# Side-chain replacements in a minibinder for a bacterial two-component regulator

Target, a winged-helix family two-component transcriptional regulator (possibly one domain): MAQKQSKILIVENDLPVAHTLELKLSKAGYLTKVVTDGEEALVTLEKEKYDLILLDLVLPKMDGFDFLAKLSSNKFAPRVLVLTNLSQDEDVKRAKDLGAEHYYIKANTPIVKVVDKIQELLG

Starting 63-residue binder: GMTEEELKEIIKELEEKVKTEEDARKLLKQKKKEHPEFTAEDWYRVALYIGYFSLKDIKKILQ

Predicted starting complex, target first:
């Protein structure tokens, strides 16, 4: 288990999914915050440090790829795990080229699998 | 429809009884039969909160 309480930013505008992730990850011992668009995510990252971002690429106001591009210019950016319904090979490659460490398709991925991966990455 | 308290009670019972995805599937179907008064949206919320199902699988389970 982690020696400190790792903090996860959840960037997701599907509120049932976001709240489920928040509950599961909090039960697993993580601090969490939910934001629902990329502009809010950037503002939040300016004010607080996070260990991991759980990112949906389909967001209002800011394209998730634009968000990733802004993060990739910062060598101190948190680790990024993508959870989204964009499923084209081109989307996956583009996200990974921009620094996403893992990519999951929401329609195909049980939430516990995402939680398990996060525990593997952060302990 | 289902209240937040009813949702929490059902989720708590399922979490206590469920150890695998197959357990979750069986118990969810049983609970759905026991509560014909709850809507499809209510059961979507339950299935999602259990966490063992993809969104695609939830649609199949709740048909």
């Amino acid at each position: 288990m982690a020696q400190k309480q790792s903090k996860i930013l959840i960037v997701e505008n599907d509120l049932p999914v976001a709240h489920t992730l928040e509950l599961k990850l909090s039960k697993a011992g993580y601090l969490t915050k939910v934001v629902t668009d990329g502009e809010e995510a950037l503002v939040t990252l300016e004010k607080e440090k996070y260990d991991l971002i759980l990112l949906d690429l389909v967001l209002p106001k800011m394209d998730g790829f634009d968000f990733l591009a802004k993060l990739s210019s910062n060598k101190f950016a948190p680790r990024v795990l993508v959870l989204t319904n964009l499923s084209q090979d081109e989307d996956v490659k583009r996200a990974k080229d921009l620094g996403a460490e893992h990519y999951y398709i929401k329609a195909n991925t049980p939430i516990v699998k995402v939680v398990d991966k996060i525990q593997e990455l952060l302990g | 429809g289902m209240t937040e308290e009813e949702l929490k009670e059902i989720i708590k019972e399922l979490e206590e009884k469920v150890k695998t995805e197959e357990d979750a599937r069986k118990l969810l179907k049983q609970k759905k039969k026991e509560h014909p008064e709850f809507t499809a949206e209510d059961w979507y919320r339950v299935a999602l909160y259990i966490g063992y199902f993809s969104l695609k699988d939830i649609k199949k389970i709740l048909q």

The site combines a target helix bearing Pro16, Val17, Thr20, Leu23, Lys24 and Lys27 with the target stretch from Lys106 to Val112. Binder helices 1 and 3 meet the former; the loop after helix 3 and the start of helix 4 follow the latter.

All structures and binding effects here are computed, not measured. Each round modifies the baseline, the best design so far. Residues belong to the binder unless identified as the target's.

## Round 1: glutamate 15 to tryptophan, leucine 48 to phenylalanine, lysine 56 to proline

Glu15 forms a salt bridge with target Lys27, and Leu48 rests against target Pro16, Val17, Thr20 and Ile111. Lys56 shares a backbone hydrogen bond with target Ala107.

Predicted engagement is comparable, so the baseline stays. The binder shifts: Trp15 lies against target Leu23, Lys24 and Lys27, Phe48 meets target Lys106, and Pro56 loses the backbone bond. New packing may offset the lost interactions.

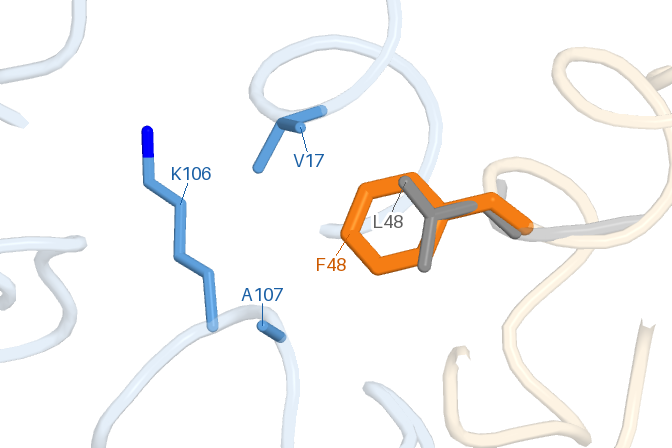
Leucine 48 to phenylalanine near target Val17 and Lys106, with the old binder overlaid on the new pose (old side chain gray, new orange, target blue). These views use one predicted model apiece and draw its polar contacts as dashes; the text follows the consensus of the predictions, so the two can differ.

## Round 2: glycine 51 to leucine, phenylalanine 53 to leucine, leucine 55 to isoleucine

Gly51 makes backbone hydrogen bonds with target Ile111 and Val112. Phe53 grazes target Pro110 and Ile111, while Leu55 contacts target Lys106.

With these replacements, modelled engagement is worse, and no reliable pose emerges. The loop may need glycine's small size to approach the target backbone.

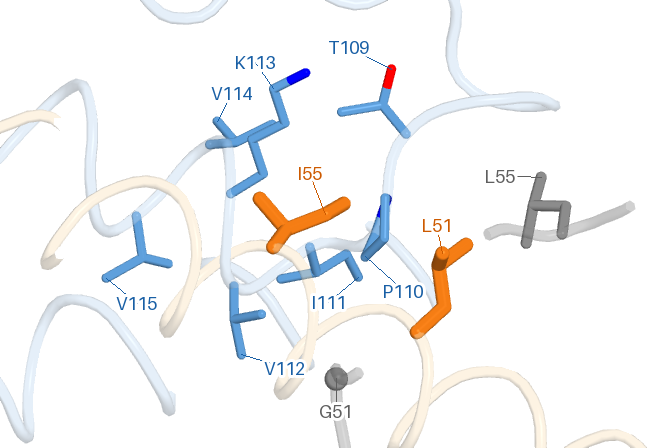
Glycine 51 to leucine and leucine 55 to isoleucine, overlaid on the earlier pose near target Ile111 and Val112.

## Round 3: isoleucine 50 to tyrosine, serine 54 to phenylalanine, lysine 56 to serine

Ile50's backbone hydrogen-bonds to target Lys24; Ser54 and Lys56 both bond to target Ala107.

If these replacements are made, binding is expected to be poorer. Placement is uncertain, but phenylalanine lacks serine's hydroxyl and may crowd the loop.

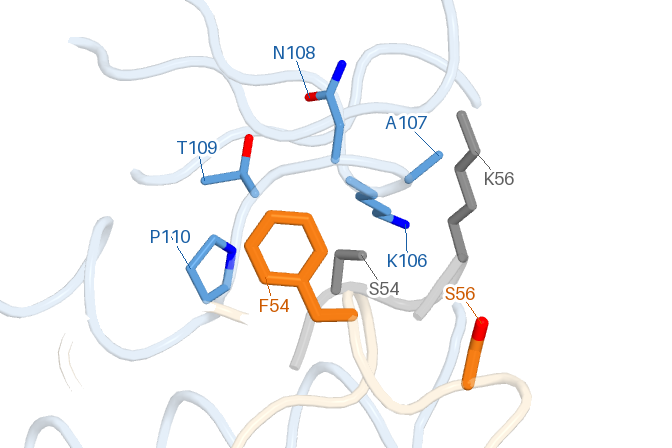
Serine 54 to phenylalanine and lysine 56 to serine near target Ala107.

## Round 4: leucine 48 to glutamine, leucine 55 to tyrosine, lysine 56 to valine

Leu48 covers the patch around target Val17, while Leu55 and Lys56 meet target Lys106 and Ala107.

Predicted binding suffers, leaving no dependable pose. Polar glutamine plausibly suits that largely nonpolar patch poorly.

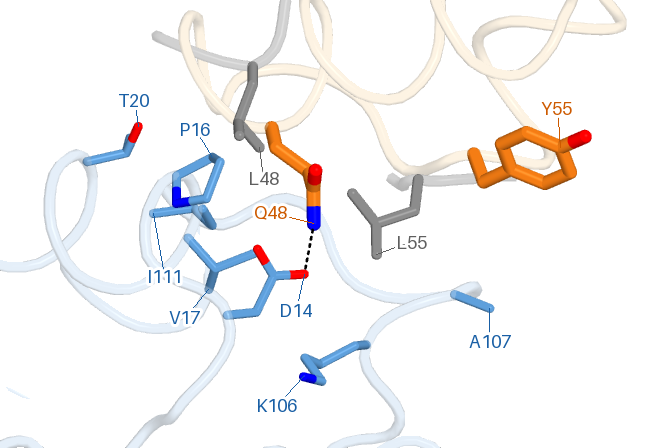
Leucine 48 to glutamine and leucine 55 to tyrosine near target Val17 and Lys106.

## Round 5: aspartate 42 to glutamate, isoleucine 50 to lysine, leucine 55 to lysine, lysine 60 to glutamate

Asp42 and Lys60 lack steady contacts; Ile50 and Leu55 meet target Lys24 and Lys106.

The computed consequence is weaker binding. Contacts are unresolved, though adding lysines beside target lysines may cause repulsion.

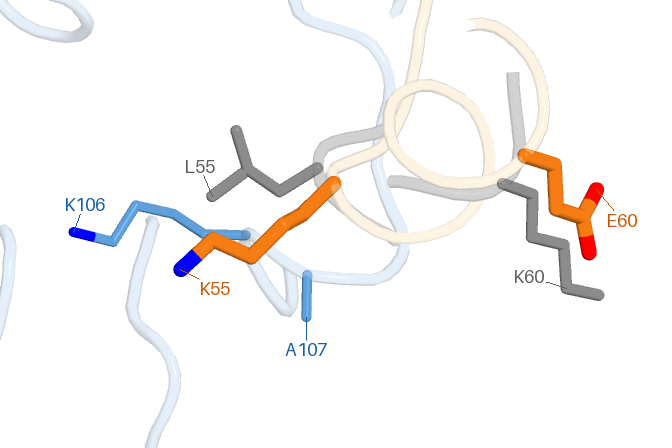
Leucine 55 to lysine and lysine 60 to glutamate, overlaid on the earlier pose with target Lys106.

## Round 6: glutamate 15 to glutamine, leucine 48 to isoleucine, glycine 51 to phenylalanine

Glu15 pairs with target Lys27, while Leu48 and Gly51 both reach target Ile111.

The variant loses predicted affinity and cannot be placed reliably. A ring at position 51 could obstruct backbone pairing.

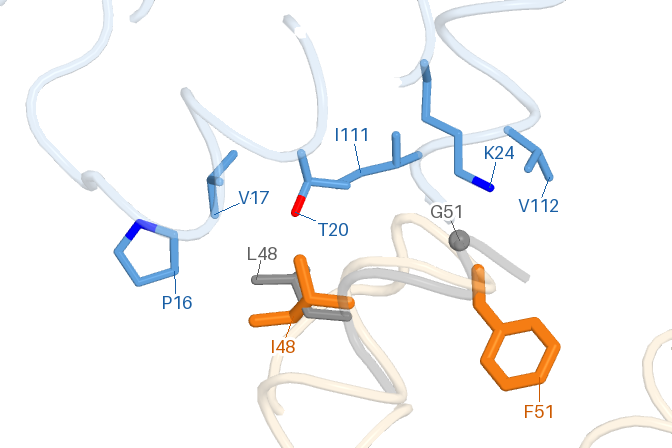
Glycine 51 to phenylalanine and leucine 48 to isoleucine, overlaid on the earlier pose near target Ile111.

## Round 7: glutamate 15 to glutamine, tyrosine 49 to leucine, tyrosine 52 to aspartate, phenylalanine 53 to asparagine

Glu15 pairs with target Lys27, Tyr49 lies against target Thr20 and Leu23, and Tyr52 and Phe53 brush target Pro110.

Modelled engagement is reduced, without a clear pose. Polar loop residues may match this nonpolar surface poorly.

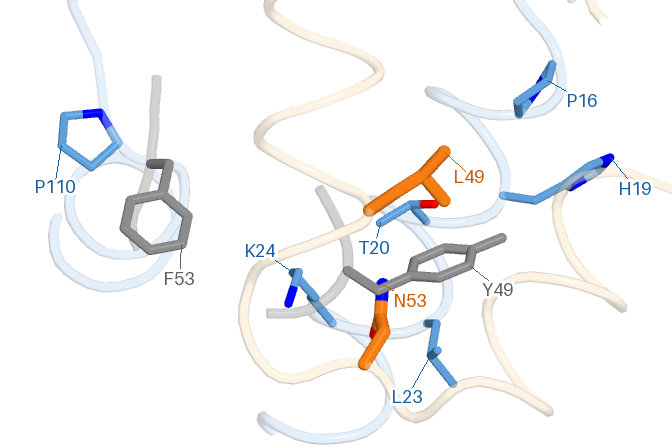
Tyrosine 49 to leucine and phenylalanine 53 to asparagine near target Leu23 and Pro110.

## Round 8: glutamate 15 to tryptophan, glycine 51 to phenylalanine, phenylalanine 53 to tryptophan

Glu15 supplies the salt bridge, Gly51 the loop's backbone bonds, and Phe53 only glancing contact.

With these changes, predicted engagement is worse and placement doubtful. Trp15 is tolerated in round 1, which suggests the loop replacements are responsible.

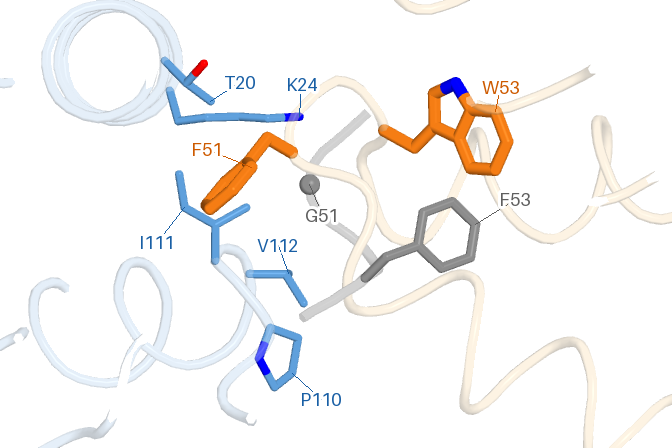
Glycine 51 to phenylalanine and phenylalanine 53 to tryptophan near target Pro110 and Ile111.

## Round 9: leucine 48 to isoleucine, tyrosine 49 to leucine, glycine 51 to isoleucine

Leu48 and Tyr49 touch target Thr20; Gly51 bonds to target Ile111 and Val112.

Binding is expected to be poorer, and no pose is convincing. Bulk at position 51 is again a possible cause.

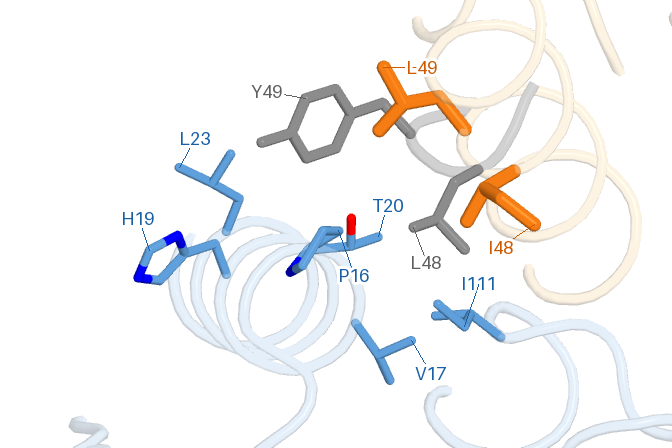
Tyrosine 49 to leucine and leucine 48 to isoleucine, overlaid on the earlier pose near target Thr20.

## Round 10: tyrosine 49 to tryptophan, tyrosine 52 to methionine, phenylalanine 53 to valine, lysine 56 to phenylalanine

Tyr49 contacts the target helix, Tyr52 and Phe53 skim target Pro110, and Lys56 bonds to target Ala107.

Computed binding suffers. There are no trustworthy contacts to explain why.

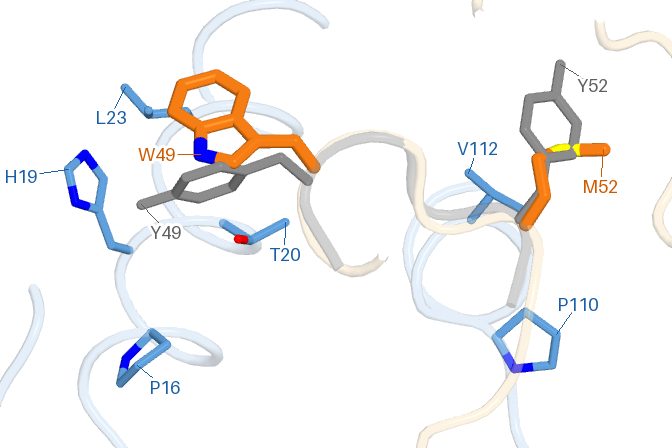
Tyrosine 49 to tryptophan and tyrosine 52 to methionine near target Leu23 and Val112.

## Round 11: glutamate 15 to arginine, tyrosine 52 to lysine, serine 54 to tyrosine, lysine 56 to threonine

Glu15 pairs with target Lys27, Tyr52 grazes target Val112, and Ser54 and Lys56 hold target Ala107.

The predicted result is weaker binding, with the pose undetermined. Arg15 may repel target Lys27, and Tyr54 may be too large.

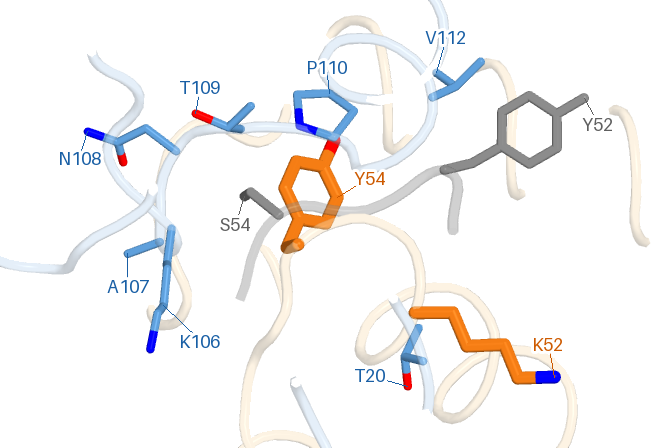
Serine 54 to tyrosine and tyrosine 52 to lysine near target Ala107 and Val112.

## Round 12: isoleucine 11 to valine, glutamate 15 to asparagine, tyrosine 49 to proline, phenylalanine 53 to leucine

Ile11 lacks steady contact, Glu15 pairs with target Lys27, Tyr49 covers target Thr20 and Leu23, and Phe53 brushes target Pro110 and Ile111.

The variant gains predicted affinity and becomes the baseline. Asn15 hydrogen-bonds to target Lys24, and Pro49 keeps a backbone bond there. Tyr52 settles against target Val112 and Ser54 against target Pro110, while Leu55 trades target Lys106 for a backbone bond with target Ala107. Removing tyrosine's bulk may let the loop seat closer, though no replacement is isolated.

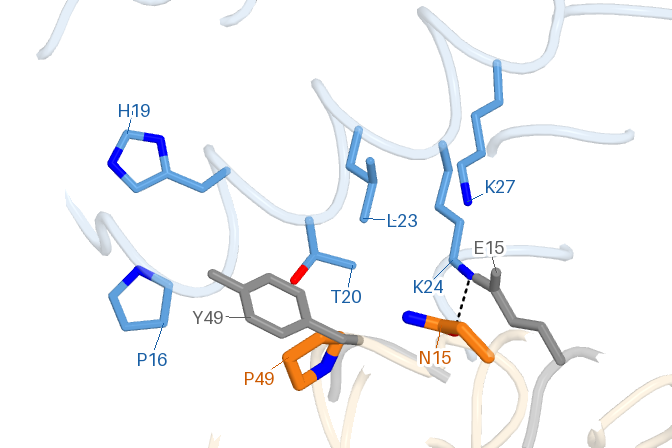
Tyrosine 49 to proline and glutamate 15 to asparagine near target Lys24 and Lys27.

## Round 13: proline 49 to threonine, leucine 53 to isoleucine, leucine 55 to tyrosine

The backbones of Pro49 and Leu55 bond to target Lys24 and Ala107, respectively; Leu53 skims target Pro110.

Predicted engagement falls sharply, with no credible pose. Altered backbone preferences may disturb those bonds.

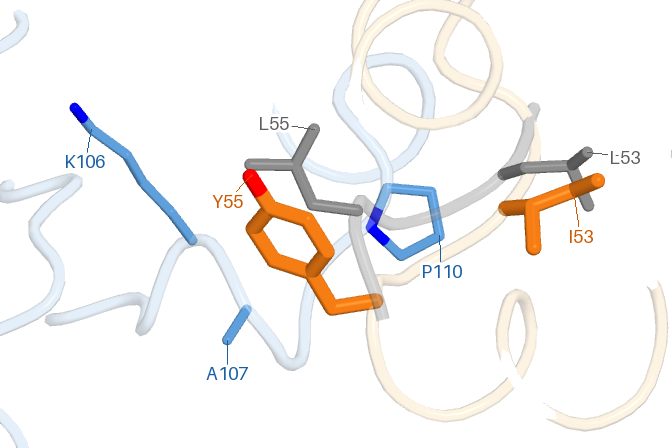
Leucine 55 to tyrosine and leucine 53 to isoleucine near target Ala107 and Pro110.

## Round 14: asparagine 15 to serine, proline 49 to asparagine, leucine 55 to threonine, lysine 56 to leucine

Asn15 and Pro49 bond to target Lys24, Leu55 and Lys56 to target Ala107.

With these replacements, modelled engagement is worse. Asn49 and Leu56 retain their backbone bonds and Tyr44 reaches target Pro16, but positions 15, 50 and 55 lose hydrogen bonds, probably outweighing that addition.

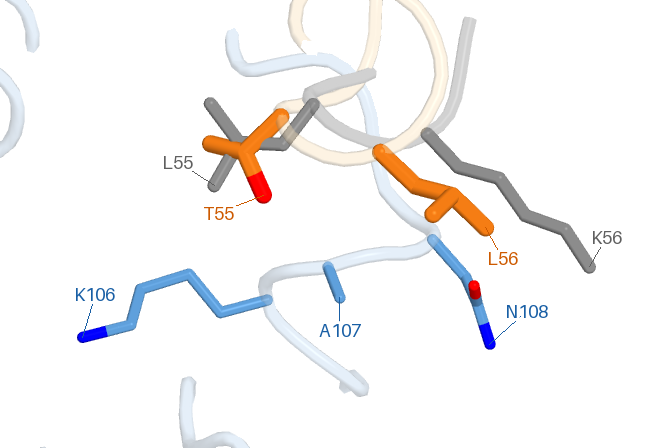
Lysine 56 to leucine and leucine 55 to threonine near target Ala107.

## Round 15: asparagine 15 to leucine, serine 54 to asparagine, lysine 56 to valine

Asn15 bonds to target Lys24, Ser54 and Lys56 to target Ala107.

If these replacements are made, binding is expected to be far poorer. The pose is unreliable; even asparagine may overfill serine's space against target Asn108 to Pro110.

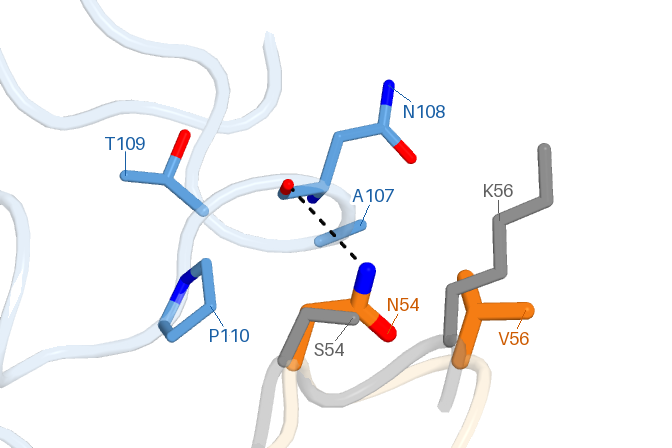
Serine 54 to asparagine and lysine 56 to valine near target Ala107 and Asn108.

## Round 16: aspartate 23 to glutamate, alanine 47 to leucine, aspartate 57 to glutamate

None of the original residues touches the target steadily.

Predicted binding improves, and all three replacements carry forward. Glu57 grazes target Pro110, Arg45 gains a salt bridge with target Asp14, and Asn15 loses its hydrogen bond. The benefit seems indirect, perhaps because all three new residues suit helices.

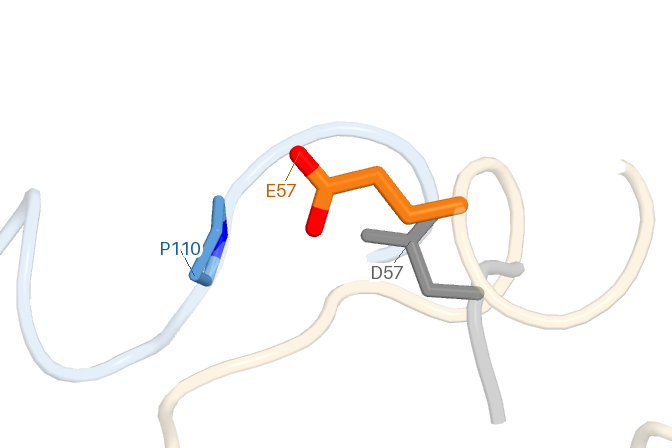
Aspartate 57 to glutamate near target Pro110.

## Round 17: aspartate 42 to glutamate, tryptophan 43 to phenylalanine, isoleucine 50 to alanine

Of these, only Ile50 makes steady contact, through its backbone to target Lys24.

The computed consequence is stronger binding, giving a new baseline. Ala50 keeps that bond, Glu4 now hydrogen-bonds to target His19, and Leu7 meets target Leu15. Smaller side chains at 43 and 50 may let helix 1 settle onto the target.

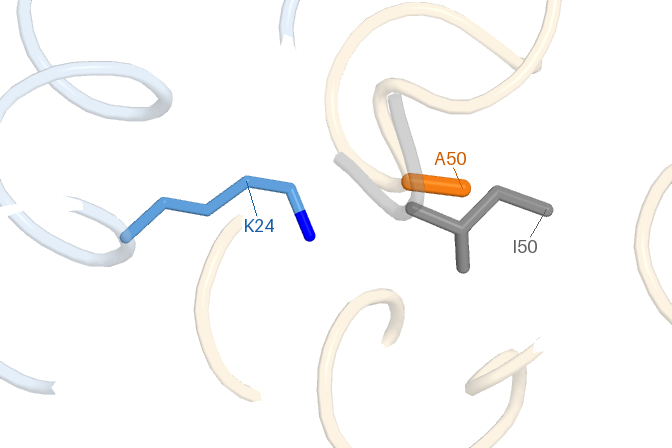
Isoleucine 50 to alanine near target Lys24.

## Round 18: proline 49 to serine, alanine 50 to proline, tyrosine 52 to histidine, leucine 55 to arginine

Pro49 now only brushes target Thr20 and Lys24. Ala50, Tyr52 and Leu55 engage target Lys24, Val112 and Ala107, respectively.

Predicted affinity drops steeply. Although Ser54 regains a bond to target Ala107, Arg55 loses its backbone bond there, and the new Glu4 and Leu7 contacts disappear. Pro50 may distort helix 3, displacing helix 1.

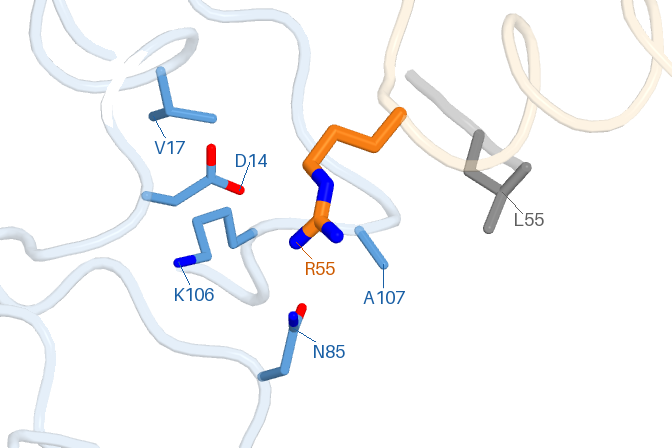
Leucine 55 to arginine near target Lys106 and Ala107.

## Round 19: arginine 45 to phenylalanine, leucine 48 to glycine, alanine 50 to methionine

Arg45 pairs with target Asp14, Leu48 covers target Pro16, Val17 and Ile111, and Ala50 bonds to target Lys24.

Modelled engagement is greatly reduced. Met50 keeps its backbone bond, but Phe45 and Gly48 lack steady contacts. Losing both salt bridge and hydrophobic packing probably outweighs new contacts from Glu4 and Pro49.

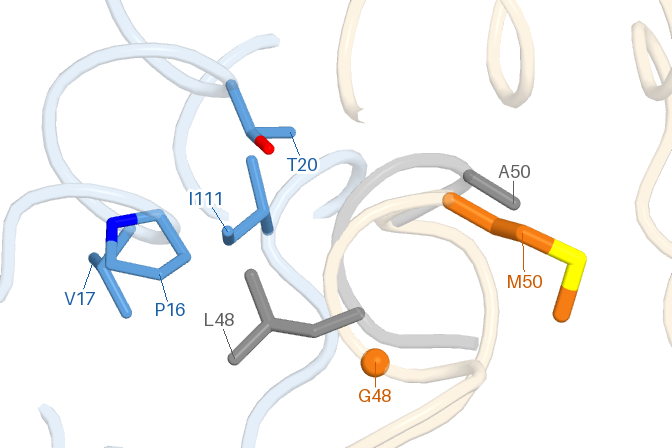
Leucine 48 to glycine and alanine 50 to methionine near target Val17 and Ile111.

## The resulting design and the target's preferences

The best design comes from round 17, combines the replacements of rounds 12, 16 and 17, and is predicted to bind far better than the start, with a confidently modelled interface.

Final sequence: GMTEEELKEIVKELNEKVKTEEEARKLLKQKKKEHPEFTAEEFYRVLLPAGYLSLKEIKKILQ

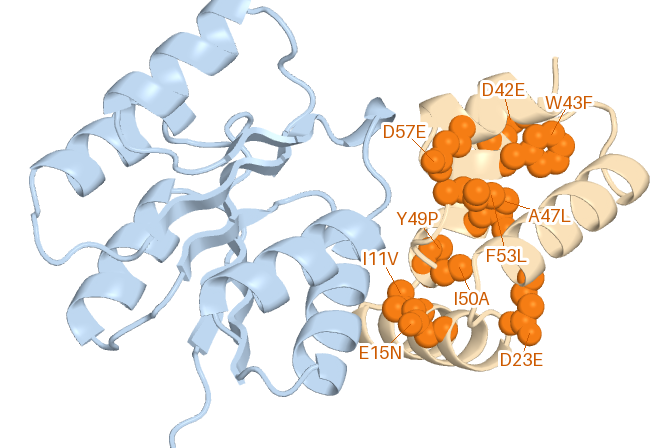
The final complex, with target pale blue, binder pale orange and replaced side chains as orange spheres.

The predictions favor backbone pairing: Gly51 with target Ile111 and Val112, and Leu55 and Lys56 with target Ala107. Between these, compact Ser54 fits against target Asn108 to Pro110, and aromatic Tyr52 against target Val112. Helix 3 supplies positive Arg45 for target Asp14, hydrophobic Leu48 for the patch around target Val17, and compact Pro49 and Ala50 near target Lys24. Helix 1 adds nonpolar Leu7 and Val11 along the target helix, with acidic Glu4 and Glu16 meeting target His19 and Lys27.

Because replacements always come in groups, individual preferences remain inferences. The predictions argue against enlarging Gly51 or Ser54, replacing Leu55 or Tyr52, making position 48 polar or tiny, and adding positive charge beside the target's lysines.